# A nanobody against a Paenibacillus MerR family regulator, substitution by substitution

The nanobody covered a mostly helical, glutamate-rich surface of a MerR family transcriptional regulator from Paenibacillus, along with an adjoining loop. All structures and binding outcomes described here were computational estimates, and none was measured.

Target sequence: MLTYKIDEVAKQCGLTKRTIRYYEEIGLLPSPQRSEGNMRLYTQEDVDLLKKIVSAKEVLGFSLQELQRYISAAEILKGQREEYRERTDNLLPAERREMLEDMEAALNEQLELMEGKINSIRMLQTELEELRVRVRERKILLDKELGSAPS

Starting nanobody: EVQLLESGGGLVQPGGSLRLSCAASGRTFRLGAMGWFRQAPGKGREFVATISRSSRYIYYGDSVKGRFTISRDNSKNTAYLQMNSLRAEDTAVYYCAAGKNFQLGAPPPEQYDYWGQGTQVTVSS

Predicted complex (target, then binder):
């Protein structure tokens, strides 16, 4: 299994070593395995997770608390999807429905976070569109004055 | 529903080791997290460890970090707590807990839906 040292992870993710350790401390990143020399060893899966965290913060503007909620829901969804796939023939239809309800709840949590971000963007966009309308109206009024002011 | 049954408790000398098991039965397909709490006489419940269903997220209480290891075997619906370098302060009733949800970090006891009856661990010379 290919592993990375913290310096390599920091380079690949565009993060400082302090930030990576902080994410571990607050539980956002799982604790890495350690070498015999007590050096942190990260997997590709850890690197991929860190890249997603960076993207979510920069692109979506997630707070740390929003990231924790999103990742918690993602972990539940992953576990339920794996369980559903592996145990379909061993569960009653009512039990399978309950698993799907749990998956839907986890998806709804993630979708609520996304909708909140989308709505914030839409509100700002609407404000700019309304301002643009007013700017255009003022230009039309001035155009009429310019066209009607020969003397 | 889910029932949890702890085993593996007992009397051990300081520096010794014990392995606790928590077997889950019933509707175990709904379990997202399993964990351990402990309660010493006259004290409140203390968080010991928790593990997500995928085993990717594992958290320990500060007093047990480096000495205890939690794991789970989903094929047996069982969580384990390997306790090494035991101290007198580890003497307590250890409770297994499980819940449908998983929260990053060390969730409070109120976030677990199911509890075992506890197993006594006594560390004494």
């Amino acid at each position: 299994m290919l592993t990375y040292k913290i310096d390599e992870v920091a380079k690949q993710c565009g993060l400082t070593k302090r930030t990576i350790r902080y994410y571990e401390e607050i539980g956002l990143l799982p604790s890495p395995q350690r070498s015999e020399g007590n050096m942190r060893l990260y997997t590709q899966e850890d690197v991929d997770l860190l890249k997603k965290i960076v993207s979510a913060k920069e692109v979506l503007g997630f707070s740390l608390q929003e990231l924790q909620r999103y990742i918690s829901a993602a972990e539940i969804l992953k576990g339920q999807r794996e369980e559903y796939r592996e145990r379909t023939d061993n569960l009653l239809p009512a039990e399978r429905r309950e698993m799907l309800e749990d998956m839907e709840a986890a998806l709804n949590e993630q979708l609520e976070l996304m909708e909140g971000k989308i709505n914030s963007i839409r509100m700002l966009q609407t404000e700019l569109e309304e301002l643009r309308v007013r700017v255009r109206e003022r230009k039309i009024l001035l155009d009429k004055e310019l066209g009607s002011a020969p003397s | 529903e889910v029932q949890l049954l702890e085993s593996g408790g007992g009397l051990v000398q300081p520096g010794g080791s014990l392995r606790l098991s928590c077997a889950a039965s019933g509707r175990t397909f709904r379990l997202g997290a399993m964990g351990w709490f402990r309660q010493a006489p006259g004290k409140g419940r203390e968080f010991v460890a928790t593990i997500s269903r995928s085993s990717r997220y594992i958290y320990y209480g500060d007093s047990v970090k480096g000495r205890f290891t939690i794991s789970r075997d989903n094929s047996k619906n069982t969580a384990y707590l390997q306790m090494n370098s035991l101290r007198a302060e580890d003497t307590a009733v250890y409770y297994c807990a499980a819940g449908k949800n998983f929260q990053l970090g060390a969730p409070p006891p109120e976030q677990y839906d199911y509890w075992g009856q506890g197993t006594q661990v006594t560390v004494s010379s």

Residues are numbered sequentially along each chain, with no antibody numbering scheme. Every substitution was in the binder, and each mutant was compared with the template, meaning the best design up to that point.

## 1. R56Y

Binder R56, in CDR2, formed salt bridges with target E45 and D46 and lay against P30, but also sat near the like charge of target K78. Tyrosine was predicted to strengthen binding, and R56Y entered the template.

The ring packed against target P30, E45, D46 and L49 and hydrogen-bonded to D46. Binder Y57 also reached target L49, while binder T28 and F29 picked up target R87. Better packing and relief from K78 probably outweighed the lost salt bridges.

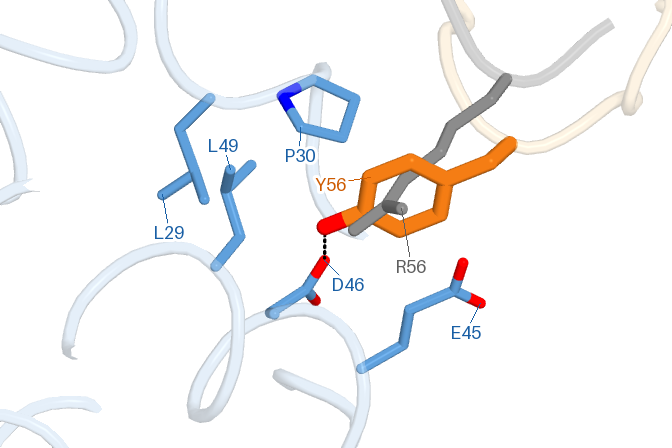
R56Y beside target P30, E45, D46 and L49, with the old side chain in gray, the new one in orange and target residues in blue. Dashes in these pictures mark polar contacts in a single prediction; the discussion ignores those that don't recur across predictions.

## 2. F29W

In CDR1, binder F29 rested on target R87, L91, E95 and M99. Tryptophan left predicted binding about the same, so the template stayed.

The larger ring kept target L91, E95 and M99 and traded R87 for E83. This patch apparently had room for extra bulk without rewarding it.

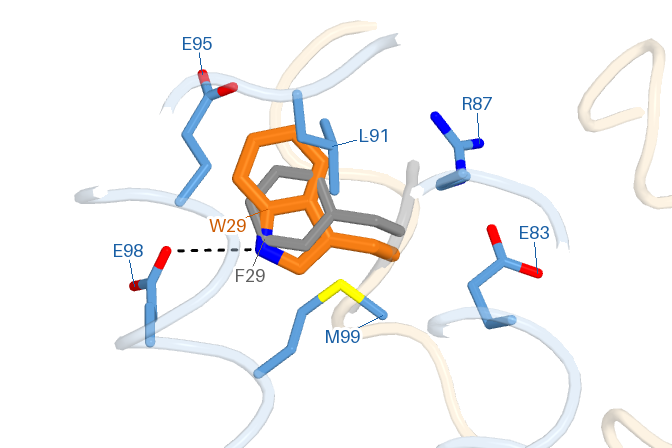
F29W with target E83, R87, L91, E95 and M99.

## 3. A33L and R53K

Binder A33, in CDR1, had no steady contact with the target, while R53, in CDR2, packed against target G79 and formed a salt bridge with E83. The double mutant came out ahead in the prediction, and both substitutions were carried forward.

Binder K53 kept those contacts, added packing against target Q80 and E83, and hydrogen-bonded to Q80. Binder L33 made no steady contact either, and L104 lost target L28. Lysine may have fitted this spot more closely, but an indirect effect of leucine on the loops could not be excluded.

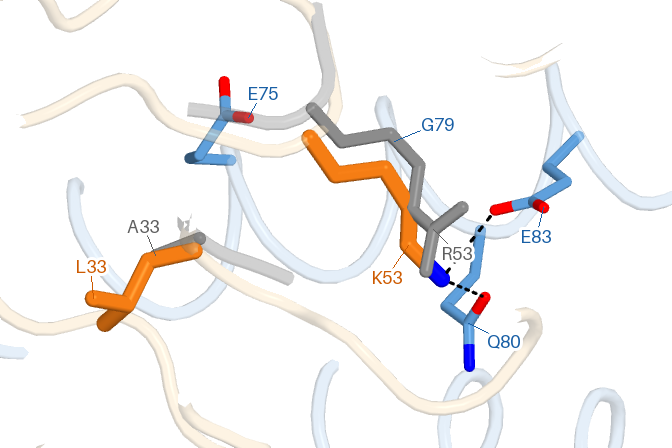
R53K and A33L, with target E75, G79, Q80 and E83.

## 4. F29V and F102Y

Binder F29 now spanned target R87, L91, E95, E98 and M99, and binder F102, in CDR3, lay against target S72 and E75. Together these substitutions were predicted to weaken binding greatly, and neither was kept.

Valine reached only target M99 and D102, while tyrosine made just a backbone hydrogen bond to target S72. The binder's T28, R30 and K53 also lost polar contacts. Reduced packing at either position could have contributed.

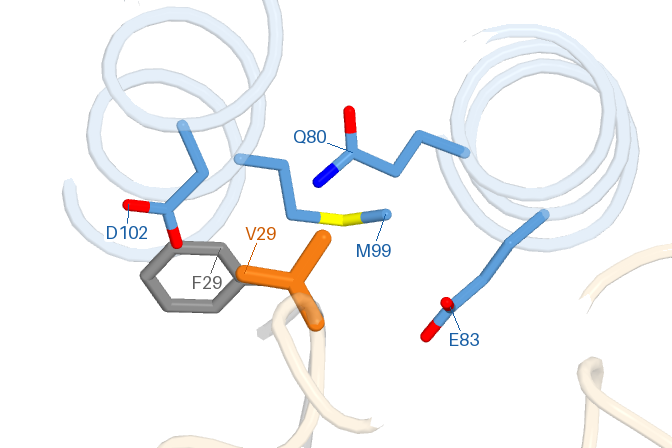
F29V with target Q80, E83, M99 and D102, the old binder laid onto the new pose.

## 5. L104V

Binder L104, in CDR3, touched target Q68 and I71. The model made the valine mutant about as likely to bind, and leucine stayed.

Valine kept those partners and added packing and a backbone hydrogen bond at target S72, which binder F102 stopped touching. Either aliphatic side chain seemed adequate here.

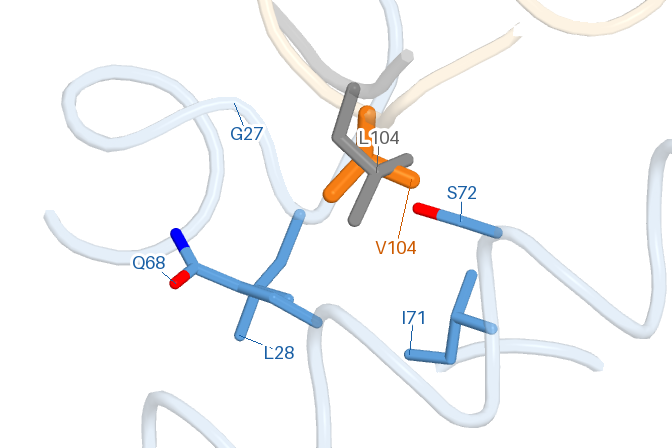
L104V with target L28, Q68, I71 and S72.

## 6. F102Y

This mutant changed only binder F102, the ring resting on target S72 and E75. It came out far behind in the prediction and was dropped.

Tyrosine packed against target E75 and I76. Binder Y57 and Y59 gained contacts with target L29, while framework Y60 lost its backbone hydrogen bond to target S31. These shifts did not explain so large a loss, though the added hydroxyl may have been hard to accommodate. F102Y alone could therefore have accounted for mutant 4, leaving the effect of F29V unknown.

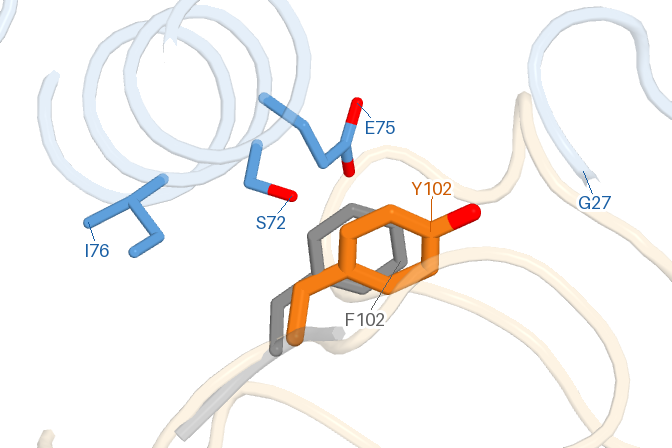
F102Y with target S72, E75 and I76.

## 7. I58M

Binder I58, in CDR2, met target S31 through a hydrogen bond between their backbones. Methionine made no real difference to predicted binding and was not adopted.

The same bond persisted, as would be expected for a contact that did not involve the side chain.

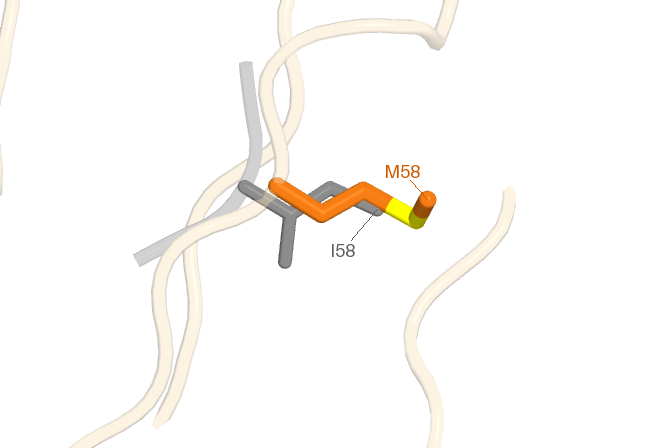
I58M, with no target residue close enough to be drawn.

## 8. R30K and Y59G

Binder R30, in CDR1, formed salt bridges with target E98 and D102. Binder Y59, in CDR2, covered target G27 and P30 and hydrogen-bonded to the G27 backbone. The pair was predicted to diminish binding, so the template was unchanged.

Lysine held only target D102, glycine made no steady contact, and binder Y60 lost its bond to target S31. Removing the ring from the target loop was a plausible cause, but so was the lost E98 salt bridge.

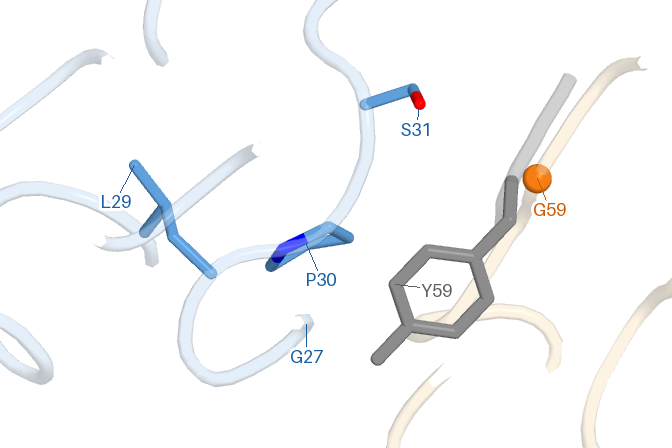
Y59G with target G27, L29, P30 and S31.

## 9. F29K and S54H

Binder F29 lay on the patch around target L91 and M99. Binder S54, in CDR2, hydrogen-bonded to target E75 through both backbone and side chain, and touched K78. By the model, this mutant was far less likely to bind, and it was set aside.

No reliable pose emerged, so there were no new contacts to interpret. Histidine might have crowded the serine's site, but this pair could not separate that from the effect of lysine.

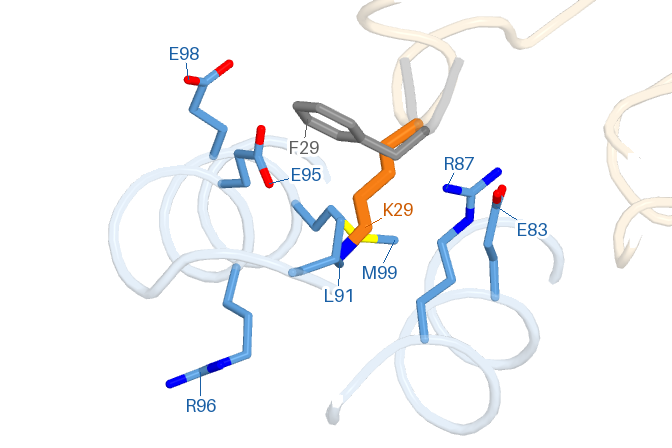
F29K with target E83, R87, L91, E95 and M99, the variant laid onto the earlier design's pose.

## 10. S52Y and S54L

Binder S52 and S54, both in CDR2, were hydrogen-bonded to target E75. Replacing them was predicted to weaken binding sharply, and the serines stayed.

Tyrosine found no steady partner, and leucine lay against target G79 and E83 instead. Binder K53 lost target G79 and its Q80 hydrogen bond, ending up near the like charge of R87. The bulkier pair probably displaced the loop from E75.

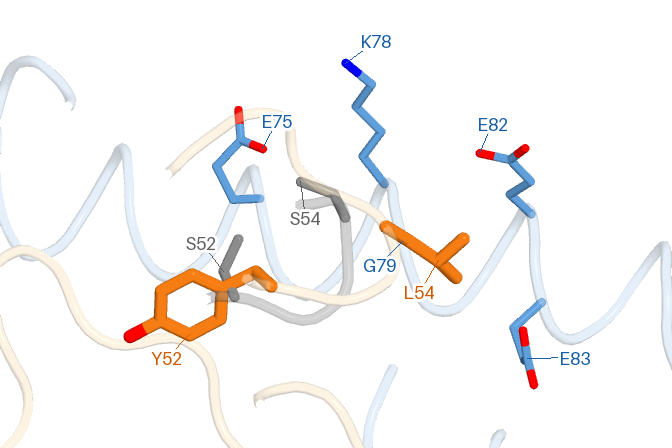
S52Y and S54L with target E75, K78, G79 and E83.

## 11. S52N and Y56D

Binder S52 hydrogen-bonded to target E75, while Y56 packed against target P30, E45 and L49 and bonded to D46. The prediction put this mutant far behind, and neither substitution was retained.

Asparagine still bonded to target E75, but binder S54 lost its backbone bond there. Aspartate gave up the tyrosine's contacts and formed a salt bridge with target K78, close to the negative charge of E75. Lost packing and repulsion were likely costs, although asparagine may have shared the blame.

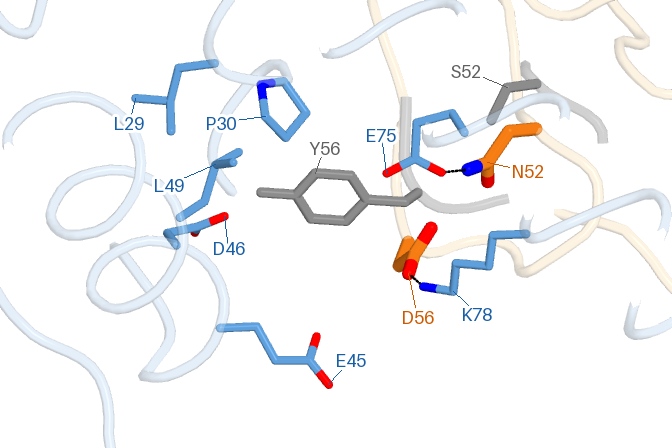
Y56D and S52N with target P30, E45, D46, L49, E75 and K78.

## 12. F29H

Binder F29 contacted target R87, L91, E95, E98 and M99. With histidine, predicted binding was essentially unchanged, and so was the template.

Histidine packed against target E95, E98 and M99 and hydrogen-bonded to E98, while binder R30 lost its salt bridge to that glutamate. The position evidently did not require a strongly hydrophobic ring.

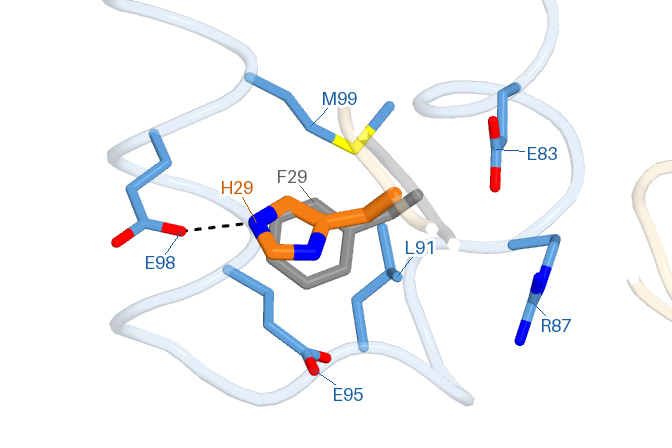
F29H with target L91, E95, E98 and M99.

## 13. S54G

Binder S54 sat against target K78 and hydrogen-bonded to E75. Glycine made the nanobody less likely to bind, by the model, and was not kept.

It only grazed target E75, and the binder's CDR1 lost some contacts too. Since glycine could not have caused crowding, the serine's hydroxyl, or its restraint on the loop, probably mattered.

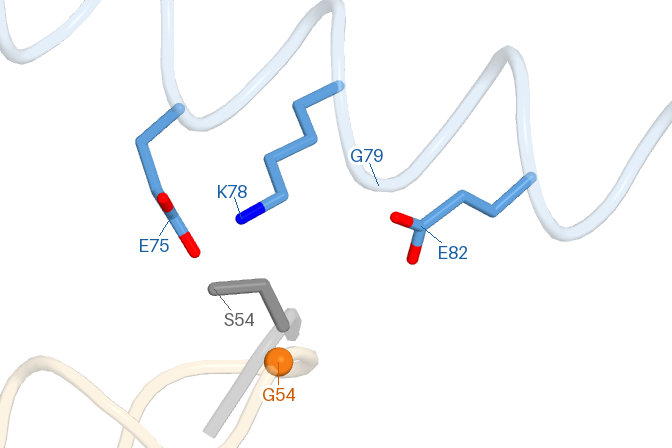
S54G with target E75, K78, G79 and E82.

## 14. F29K and G32N

Binder F29 packed around target L91 and M99, whereas G32, also in CDR1, had no steady contact. This combination was predicted to boost binding, and both substitutions joined the template.

Lysine kept target L91, E95 and M99, formed a salt bridge with E83 and bonded through its backbone to Q80, despite lying near positive R87. Asparagine touched target I76 and hydrogen-bonded to Q80 and D102. Binder R30 switched a salt bridge from target E98 to E101, and binder K53 lost its Q80 bond.

The new polar network probably helped, though neither substitution was tested alone. Lysine's tolerance here also pointed to S54H as the likelier problem in mutant 9.

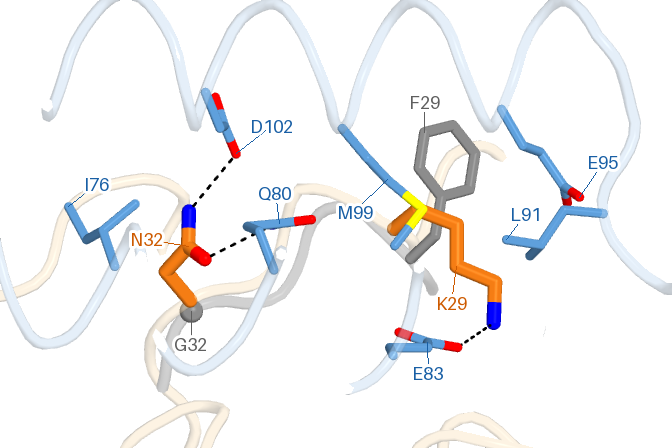
F29K and G32N with target I76, Q80, E83, M99 and D102.

## 15. K53E

Binder K53 packed along target G79, Q80 and E83, forming a salt bridge with E83. Reversing its charge was predicted to diminish binding severely, so lysine remained.

Glutamate touched only target G79. Binder K29 also lost its bonds to target Q80 and E83, pairing instead with E98 and D102. Repulsion from E83 probably disturbed both loops.

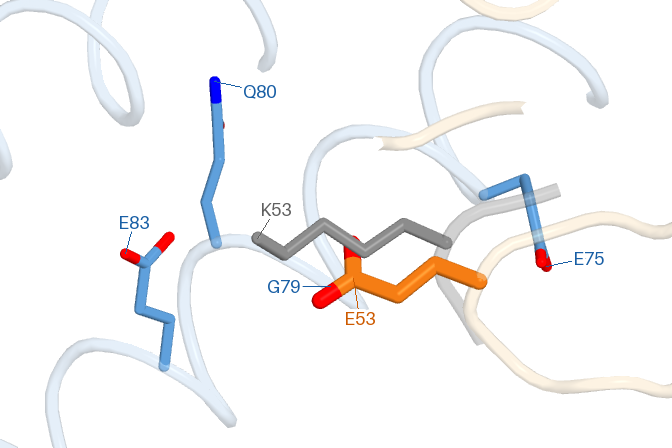
K53E with target E75, G79, Q80 and E83.

## 16. S54L

Binder S54 still bonded to target E75 and touched K78. Leucine alone came out far behind in the prediction and was discarded.

The model gave no dependable pose. Together with the histidine and glycine mutants, this suggested a site suited to a small hydrogen-bonding side chain.

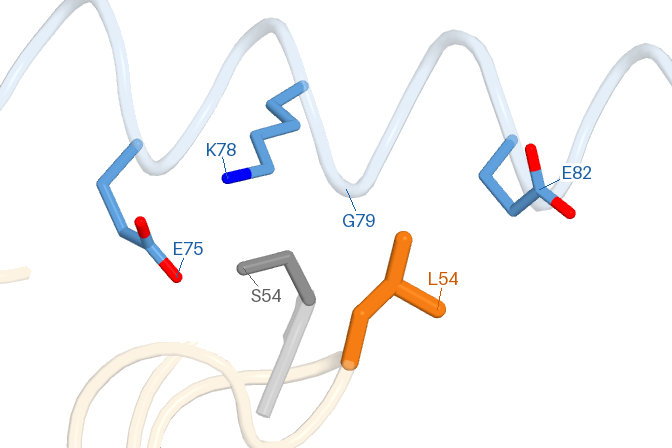
S54L with target E75, K78, G79 and E82.

## What this target wants from a binder

The best design overall was mutant 14, carrying F29K, G32N, A33L, R53K and R56Y. It came out far ahead of the start in the prediction, with a confidently modelled interface.

Final nanobody: EVQLLESGGGLVQPGGSLRLSCAASGRTKRLNLMGWFRQAPGKGREFVATISKSSYYIYYGDSVKGRFTISRDNSKNTAYLQMNSLRAEDTAVYYCAAGKNFQLGAPPPEQYDYWGQGTQVTVSS

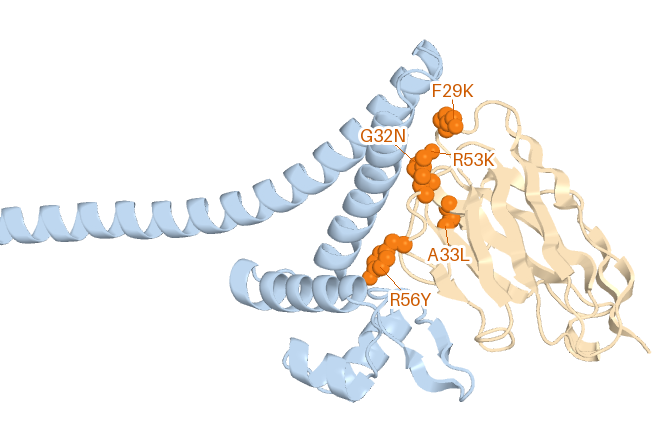
The final complex, with the target in pale blue, the binder in pale orange and side chains that differ from the start as orange spheres.

The predictions favored small hydrogen-bond donors facing target E75, with the firmest evidence for binder S54 and less direct evidence for S52. They favored a positive side chain at binder 53 beside target E83, and tyrosine at binder 56 against target P30 and L49. Binder Y57 and Y59 extended that aromatic cover over the target loop, while I58 and Y60 held target S31 through backbone bonds.

In CDR1, the favored arrangement had binder R27, K29 and R30 facing the target's acidic residues, with N32 linking target Q80 and D102. Binder position 29 accepted several long or ring-shaped side chains. In CDR3, the model preferred phenylalanine at 102 and accepted leucine or valine at 104.

The predictions argued against leucine or glycine at binder 54, glutamate at 53 and tyrosine at 102. With less certainty, because they appeared only in double mutants, they also disfavored tyrosine at 52, histidine at 54, aspartate at 56 and removal of the ring at 59.